Researcher: The target is a DUF952 domain-containing protein from a Chloroflexota bacterium.

Target sequence: MADITYHGVPQPYWNALAPAEPYVPPDFEREGFIHCTDGSEAISIILTQYHKEDAGEWLVLSIDKSRIAAPVKYEDPAGIFPHVYGPLNRDAIVDVKPIGRASDGTFLLPG

Starting nanobody binder, numbered sequentially along the chain: EVQLVESGGGVVQPGGSLRLSCVASRIDFILKLVAWYRQTPGNQRDWLATIIGRSTTYYADSVKGRFTVSRDNAKNTVYLQMNSLRPEDTALYYCRDELNDYWGQGTLVTVSS

Folding the sequences together gives this model.
Amino acid sequence: MADITYHGVPQPYWNALAPAEPYVPPDFEREGFIHCTDGSEAISIILTQYHKEDAGEWLVLSIDKSRIAAPVKYEDPAGIFPHVYGPLNRDAIVDVKPIGRASDGTFLLPG
Amino acid sequence: EVQLVESGGGVVQPGGSLRLSCVASRIDFILKLVAWYRQTPGNQRDWLATIIGRSTTYYADSVKGRFTVSRDNAKNTVYLQMNSLRPEDTALYYCRDELNDYWGQGTLVTVSS
């Protein structure tokens, strides 16, 4: 049974990446890790909290935690927000889907 | 500015139950990701339970099976149901909005015979 975490990314950014190279998000150099979120309801809440004002199309990556090569740390006590400390190997990404938005910018549950 | 408000603390005998409530000071502020913590004098706050969204919940091992976090969306209220209380559960209990880092002032729970 796959143990899935989620990561949101702007679609234009994702589309510009070389598909054979490990994934890093736009803020990776600044932050040093990749933000992930366990739970499909949780990722929509998190994207809304931080990116409601960021116009445009977004994708949600479904990531199999057992396949992640870089170190993974849960730094929140509930274990909702794993941080991936390194580029994400592409074979850990098991699905990529657009995420819907309400007219006010709110991110909907992933489809 | 938003403050959280806990209520429902009190004195109870071992084996008893209490239900704590957490609300926001502003009626228009919707609680989305709320956690409960407790603190004894001289110690760090210990995480107990988290609810995100409608029904997704997480529990510390020390309270799993005894405590239940829940929410009533119509009342915008988060609850902590505490059953089978023990003297070591005596503490000041806080709710926290994890997204915005808003805390309450705490509600005291005392478990003693």

Modeller: All structures here, and all shifts in binding, are computed predictions that no measurement has confirmed.

Researcher: In the binder's CDR3 loop, N100 hydrogen-bonds to target Q49. What does N100S do?

Modeller: It ranks far worse than the parent, our best design so far. Serine only grazes Q49 and is probably too short to keep the bond.

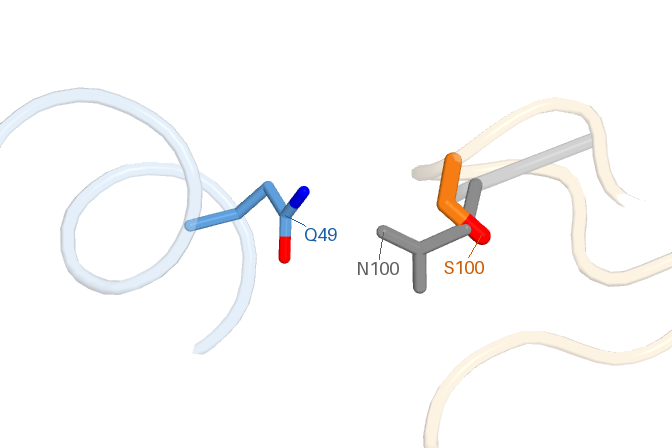
N100S beside target Q49, with the old side chain gray, the new one orange and target residues blue. Each close-up shows one of several predicted models, with close polar atoms joined by dashes; only those that persist from model to model count as bonds in the text.

Researcher: What about G53T+Y58F in CDR2? G53 skims target E41 and I45, while Y58 rests against target A78 and I80.

Modeller: Far worse too. F58 keeps those contacts and T53 hydrogen-bonds to E41, but binder R54 loses its backbone bond to E41. Replacing glycine may strain the loop, though the missing tyrosine hydroxyl could also matter.

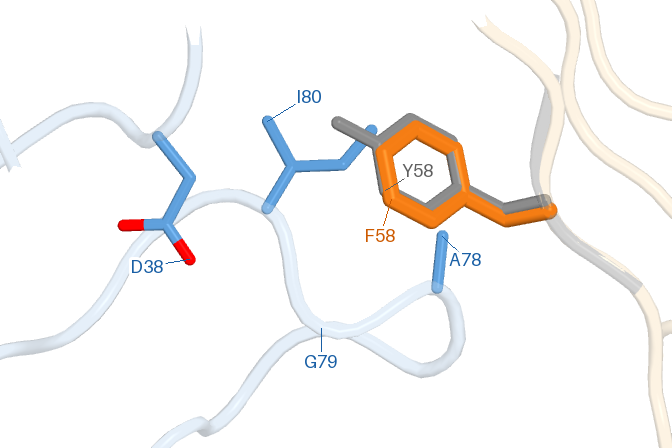
Y58F with target D38, A78, G79 and I80.

Researcher: R54, also in CDR2, meets target E41 through that backbone hydrogen bond. How does R54L fare?

Modeller: It ranks about level, so the parent stays. Leucine makes the same backbone bond, suggesting that arginine's charge adds little here.

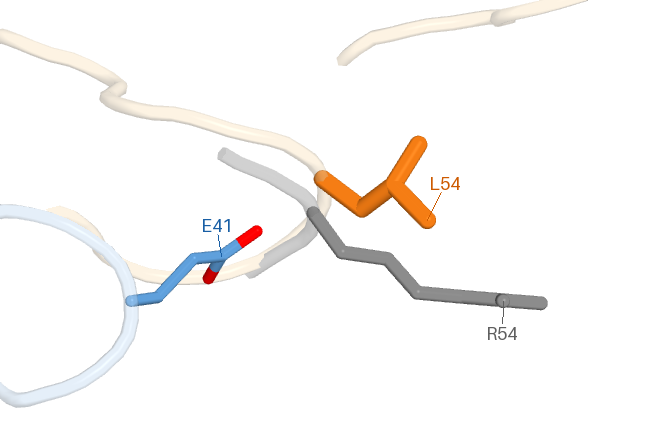
R54L beside target E41.

Researcher: Consider L33V+G53S+L99K+N100D. L33 in CDR1 touches target F81, G53 lies near target E41 and I45, and CDR3's L99 and N100 both meet target Q49.

Modeller: This candidate ranks worse, and the pose shifts. V33 still touches F81 and S53 meets I45, but K99 moves to target Y50, which D100 only brushes. Binder hydrogen bonds from positions 100 and 54 disappear. Those losses may explain the drop, but no single edit can be blamed.

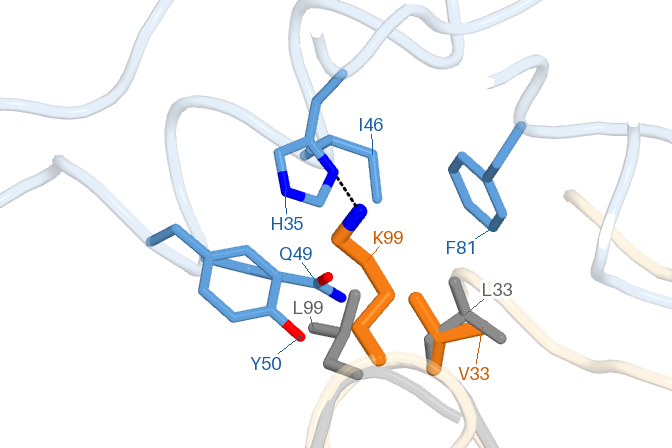
L99K and L33V with target H35, I46, Q49, Y50 and F81, the old binder overlaid on the new pose.

Researcher: And L33F+R54G+Y58K+L99I? The old residues contact, in order, target F81, E41, the A78 and I80 pair, and Q49.

Modeller: It ranks worse. All those contacts survive, and F33 adds target I46. However, binder T56 loses its hydrogen bond to E41 and N100 loses its bond to Q49, which perhaps outweighs a new backbone bond from binder S55 to E41.

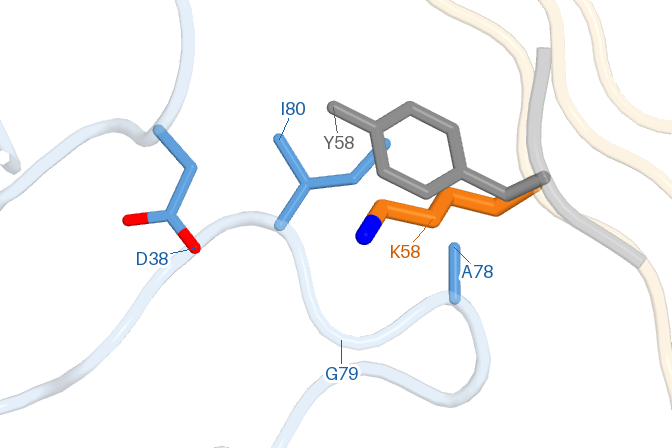
Y58K with target D38, A78, G79 and I80.

Researcher: In CDR2, T56 hydrogen-bonds to target E41, and Y58 lies against target A78 and I80. What comes of T56H+Y58R?

Modeller: That ranks better and becomes the parent. H56 trades E41 for contact with target D38, including a hydrogen bond to its backbone. R58 keeps the old contacts, forms a salt bridge with D38 and hydrogen-bonds to the backbone of target A78 and G79. A long, positive side chain plausibly suits this acidic spot, though the edits share the credit.

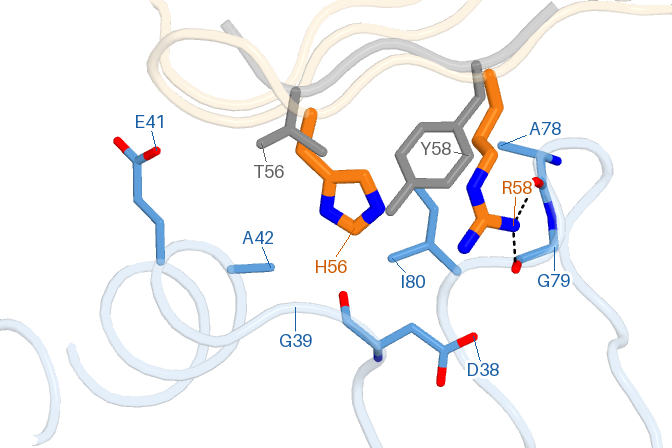
Y58R and T56H with target D38, G39, E41, A42, A78, G79 and I80.

Researcher: I52 in CDR2 sits against A42 and I45 on a target helix. How about I52L?

Modeller: It ranks worse than the new parent. Leucine keeps both contacts and even reaches target I80, so the contacts don't explain the drop.

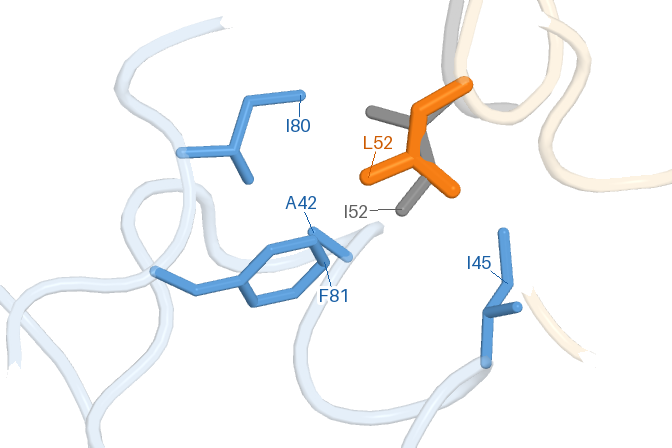
I52L with target A42, I45, I80 and F81.

Researcher: Take F29H+L33M+H56T+R58K. In CDR1, F29 has no lasting target contact and L33 touches target F81. H56 and R58 both engage target D38, and R58 also meets target A78, G79 and I80.

Modeller: This ranks better, and all four edits carry forward. H29 still has no steady partner, and M33 keeps F81. The bonds to D38 and the A78 and G79 backbone go, but K58 stays against A78 and I80. Binder T56 and I52 now touch I80, and binder S55 hydrogen-bonds to target E41 through both backbone and side chain. That rearrangement may repay the losses, though no edit is isolated.

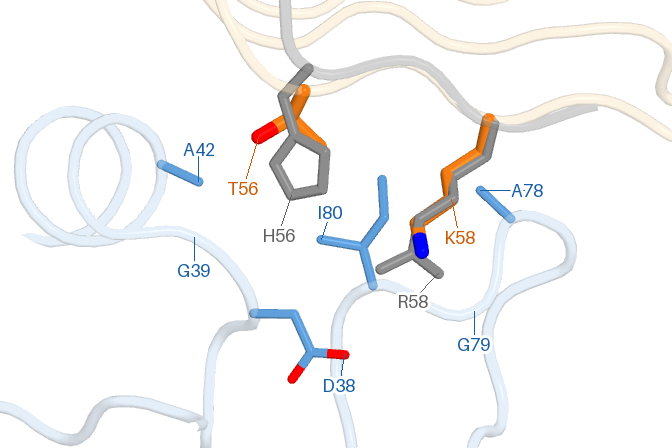
R58K and H56T with target D38, G39, A42, A78, G79 and I80.

Researcher: L99 leans on target Q49. What does L99K do alone?

Modeller: The candidate ranks far worse. Lysine touches Q49 and target Y50, but neighbouring binder N100 loses its hydrogen bond to Q49. As with N100S, that bond looks costly to lose.

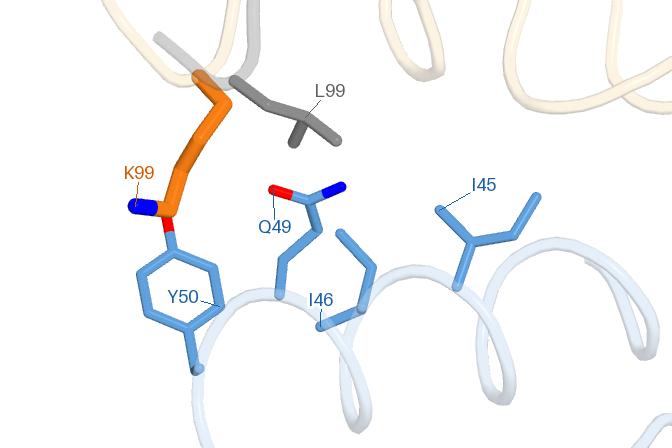
L99K with target I45, I46, Q49 and Y50.

Researcher: In this parent, I52 touches target A42, I45 and I80. How does I52L fare here?

Modeller: This time it ranks better and is kept. Leucine holds those contacts and adds target F81, spanning hydrophobic residues of the helix and the loop. It missed F81 in the earlier parent, so its value seems to depend on the surrounding binder residues.

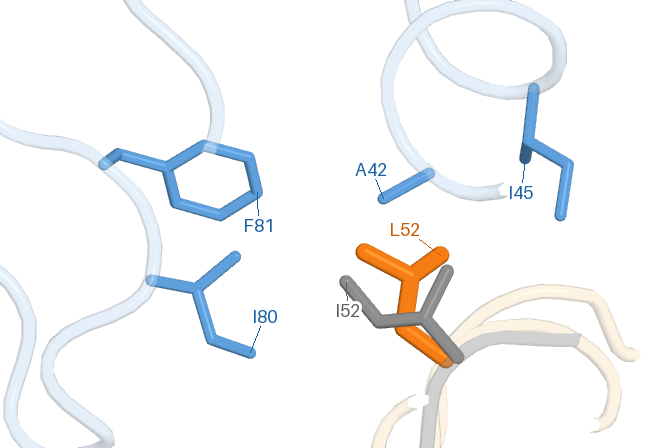
I52L with target A42, I45, I80 and F81.

Researcher: S55 in CDR2 bonds to target E41 through backbone and side chain. What happens with S55D?

Modeller: It ranks worse. Only the backbone bond remains, and aspartate puts a negative charge beside the glutamate, which probably repels it.

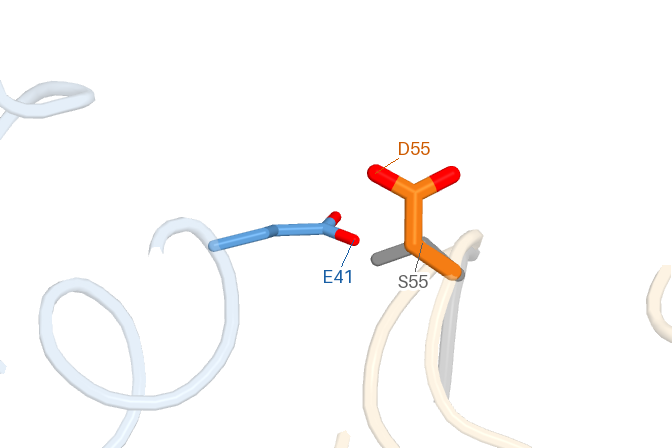
S55D beside target E41.

Researcher: And S55K, replacing that same serine at target E41?

Modeller: The ranking is essentially unchanged, and serine stays. Lysine keeps the backbone bond and lies against E41, with no salt bridge predicted. That contact may offset the lost hydroxyl bond.

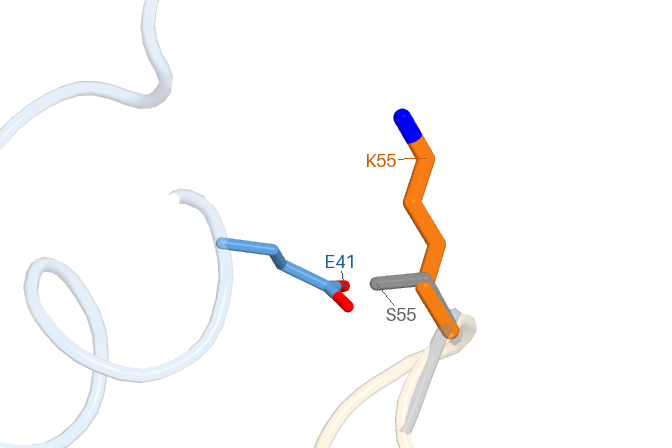
S55K beside target E41.

Researcher: What about M33V+L52Y+G53L+N100S? M33 touches target F81, L52 spans the hydrophobic patch, G53 skims target E41 and I45, and N100 bonds to target Q49.

Modeller: It ranks far worse, with no reliable placement on the target, so contacts can't be read. N100S was already costly alone, and the bulkier residues at 52 and 53 may crowd the interface.

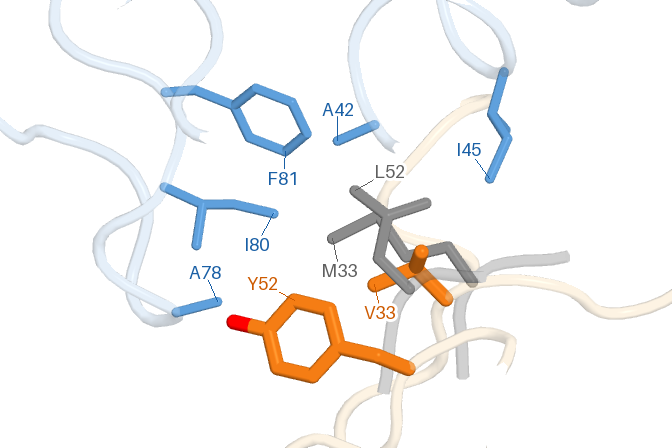
L52Y and M33V with target A42, I45, A78, I80 and F81.

Researcher: G53 hardly contacts target E41 and I45. Is there room for G53P?

Modeller: It ranks far below the parent. Proline meets I45, but binder L52 loses target I80 and F81, and binder T50 loses target A78. The rigid ring probably reshapes CDR2, drawing it off the target loop.

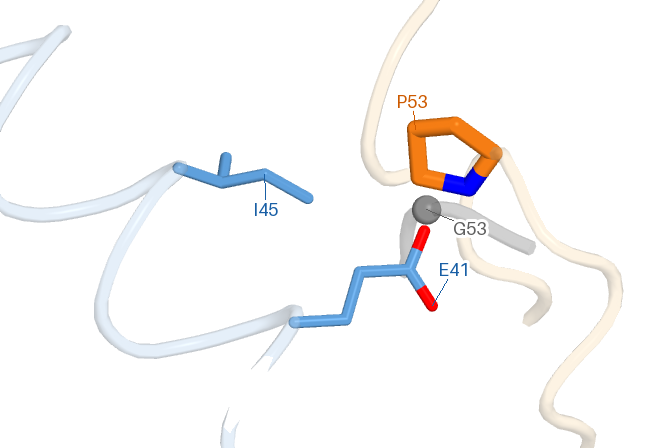
G53P with target E41 and I45.

Researcher: How does S55G do, given serine's hydrogen bonds to target E41?

Modeller: It ranks worse. Glycine scarcely reaches E41, and binder G53 makes a backbone bond to it instead. Binder K32, T50 and L52 lose target I45, A78 and I80 respectively. Having a side chain at 55 may help hold the loop in position.

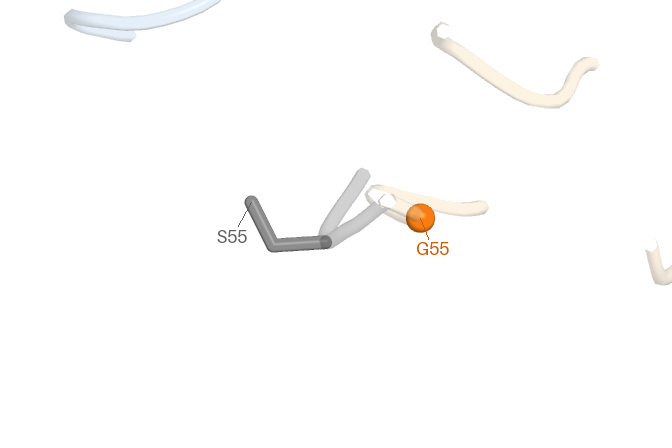
S55G, with the old binder overlaid on the new pose and no target residue near enough to draw.

Researcher: And R54W+L99V? R54's backbone bonds to target E41, and L99 rests on target Q49.

Modeller: The pair ranks far worse. W54 keeps the bond and also lies against E41, while V99 still touches Q49. The contacts offer no explanation.

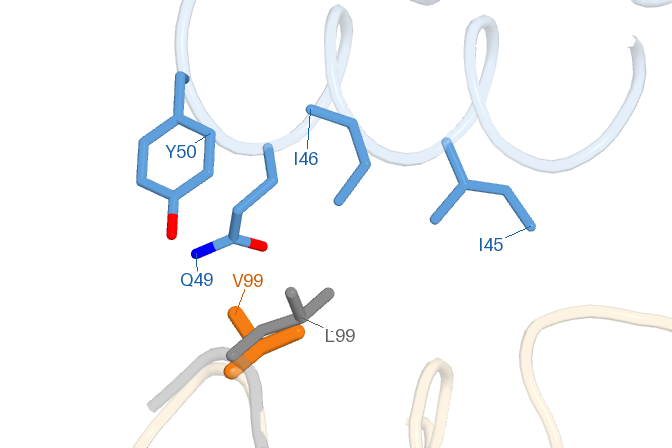
L99V with target I45, I46, Q49 and Y50.

Researcher: Consider S55D+T56V+K58F+L99I. S55 bonds to target E41, T56 and K58 touch target I80, K58 also meets target A78, and L99 touches target Q49.

Modeller: Far worse, and the predicted pose is too uncertain to interpret. S55D hurt alone and likely contributes, but the other edits can't be separated.

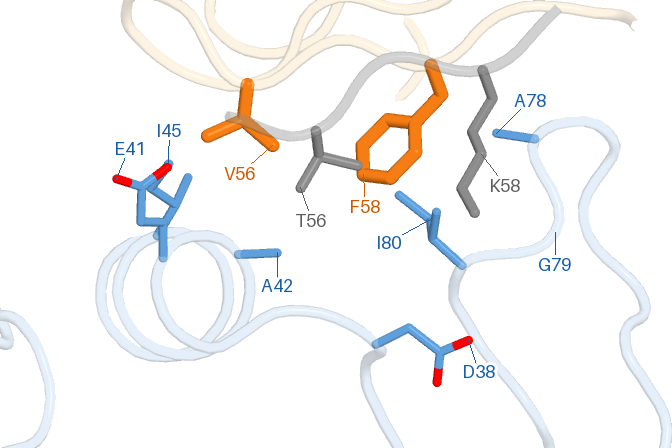
K58F and T56V with target D38, E41, A42, I45, A78, G79 and I80.

Researcher: What of T50Y+L52M+S55H+T56V, all in CDR2? T50 touches target A78, L52 covers the hydrophobic patch, S55 bonds to target E41, and T56 meets target I80.

Modeller: It also ranks far worse, with no dependable binding pose. Larger side chains at 50 and 55 might crowd the loop, but that is conjecture.

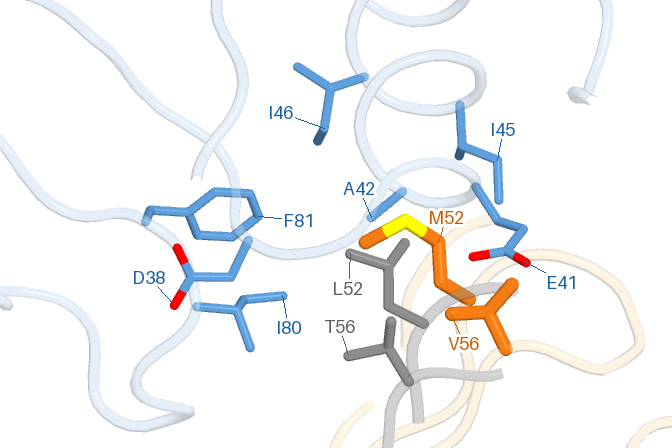
L52M and T56V with target D38, E41, A42, I45, I46, I80 and F81.

Researcher: And M33V+G53L+R54H+L99Q? M33 touches target F81, G53 skims target E41 and I45, R54's backbone bonds to E41, and L99 meets target Q49.

Modeller: This ranks far worse and finds no trustworthy pose. G53L is one suspect, since every candidate replacing that glycine falls behind, though only proline appears alone.

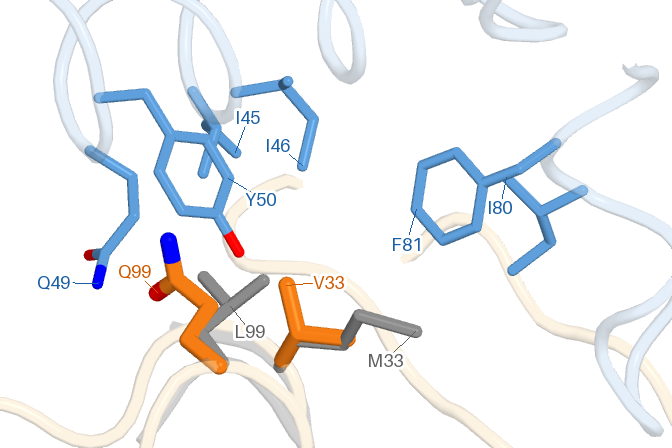
L99Q and M33V with target I45, I46, Q49, Y50, I80 and F81, the variant overlaid on the parent's pose.

Researcher: Which design is best overall?

Modeller: The one carrying F29H+L33M+I52L+Y58K relative to the start, with position 56 back to threonine. It ranks far better than the starting design, and its interface is predicted with confidence.

Its sequence: EVQLVESGGGVVQPGGSLRLSCVASRIDHILKMVAWYRQTPGNQRDWLATILGRSTTKYADSVKGRFTVSRDNAKNTVYLQMNSLRPEDTALYYCRDELNDYWGQGTLVTVSS

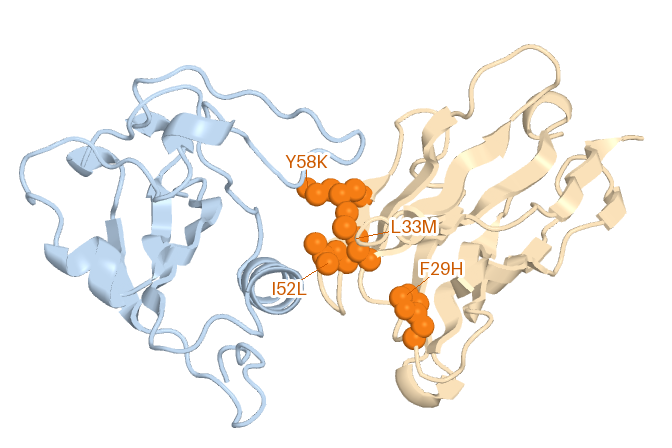
The final complex, target pale blue and binder pale orange, with side chains that differ from the start as orange spheres.

Researcher: What does this target want from a binder?

Modeller: The predictions favor a hydrophobic centre with hydrogen bonds around it. Leucine at binder 52 covers target A42, I45, I80 and F81, given suitable neighbours, with M33 on F81 and K32 on I45. Binder W47, T50, T56 and K58 line the target loop from P77 to I80. Both improved parents that change position 58 put a long, positive side chain there, though always alongside other edits.

At target E41, the predictions favor backbone hydrogen bonds from binder 54 and 55, with arginine or leucine at 54 and serine or lysine at 55. At target Q49, they favor binder L99 beside a hydrogen-bonding N100.

They disfavor aspartate or glycine at 55, lysine at 99, serine at 100 and replacing the glycine at 53, especially with proline. Extra contacts alone don't ensure stronger predicted binding, particularly when they cost the bond to Q49 or the hold on the hydrophobic patch.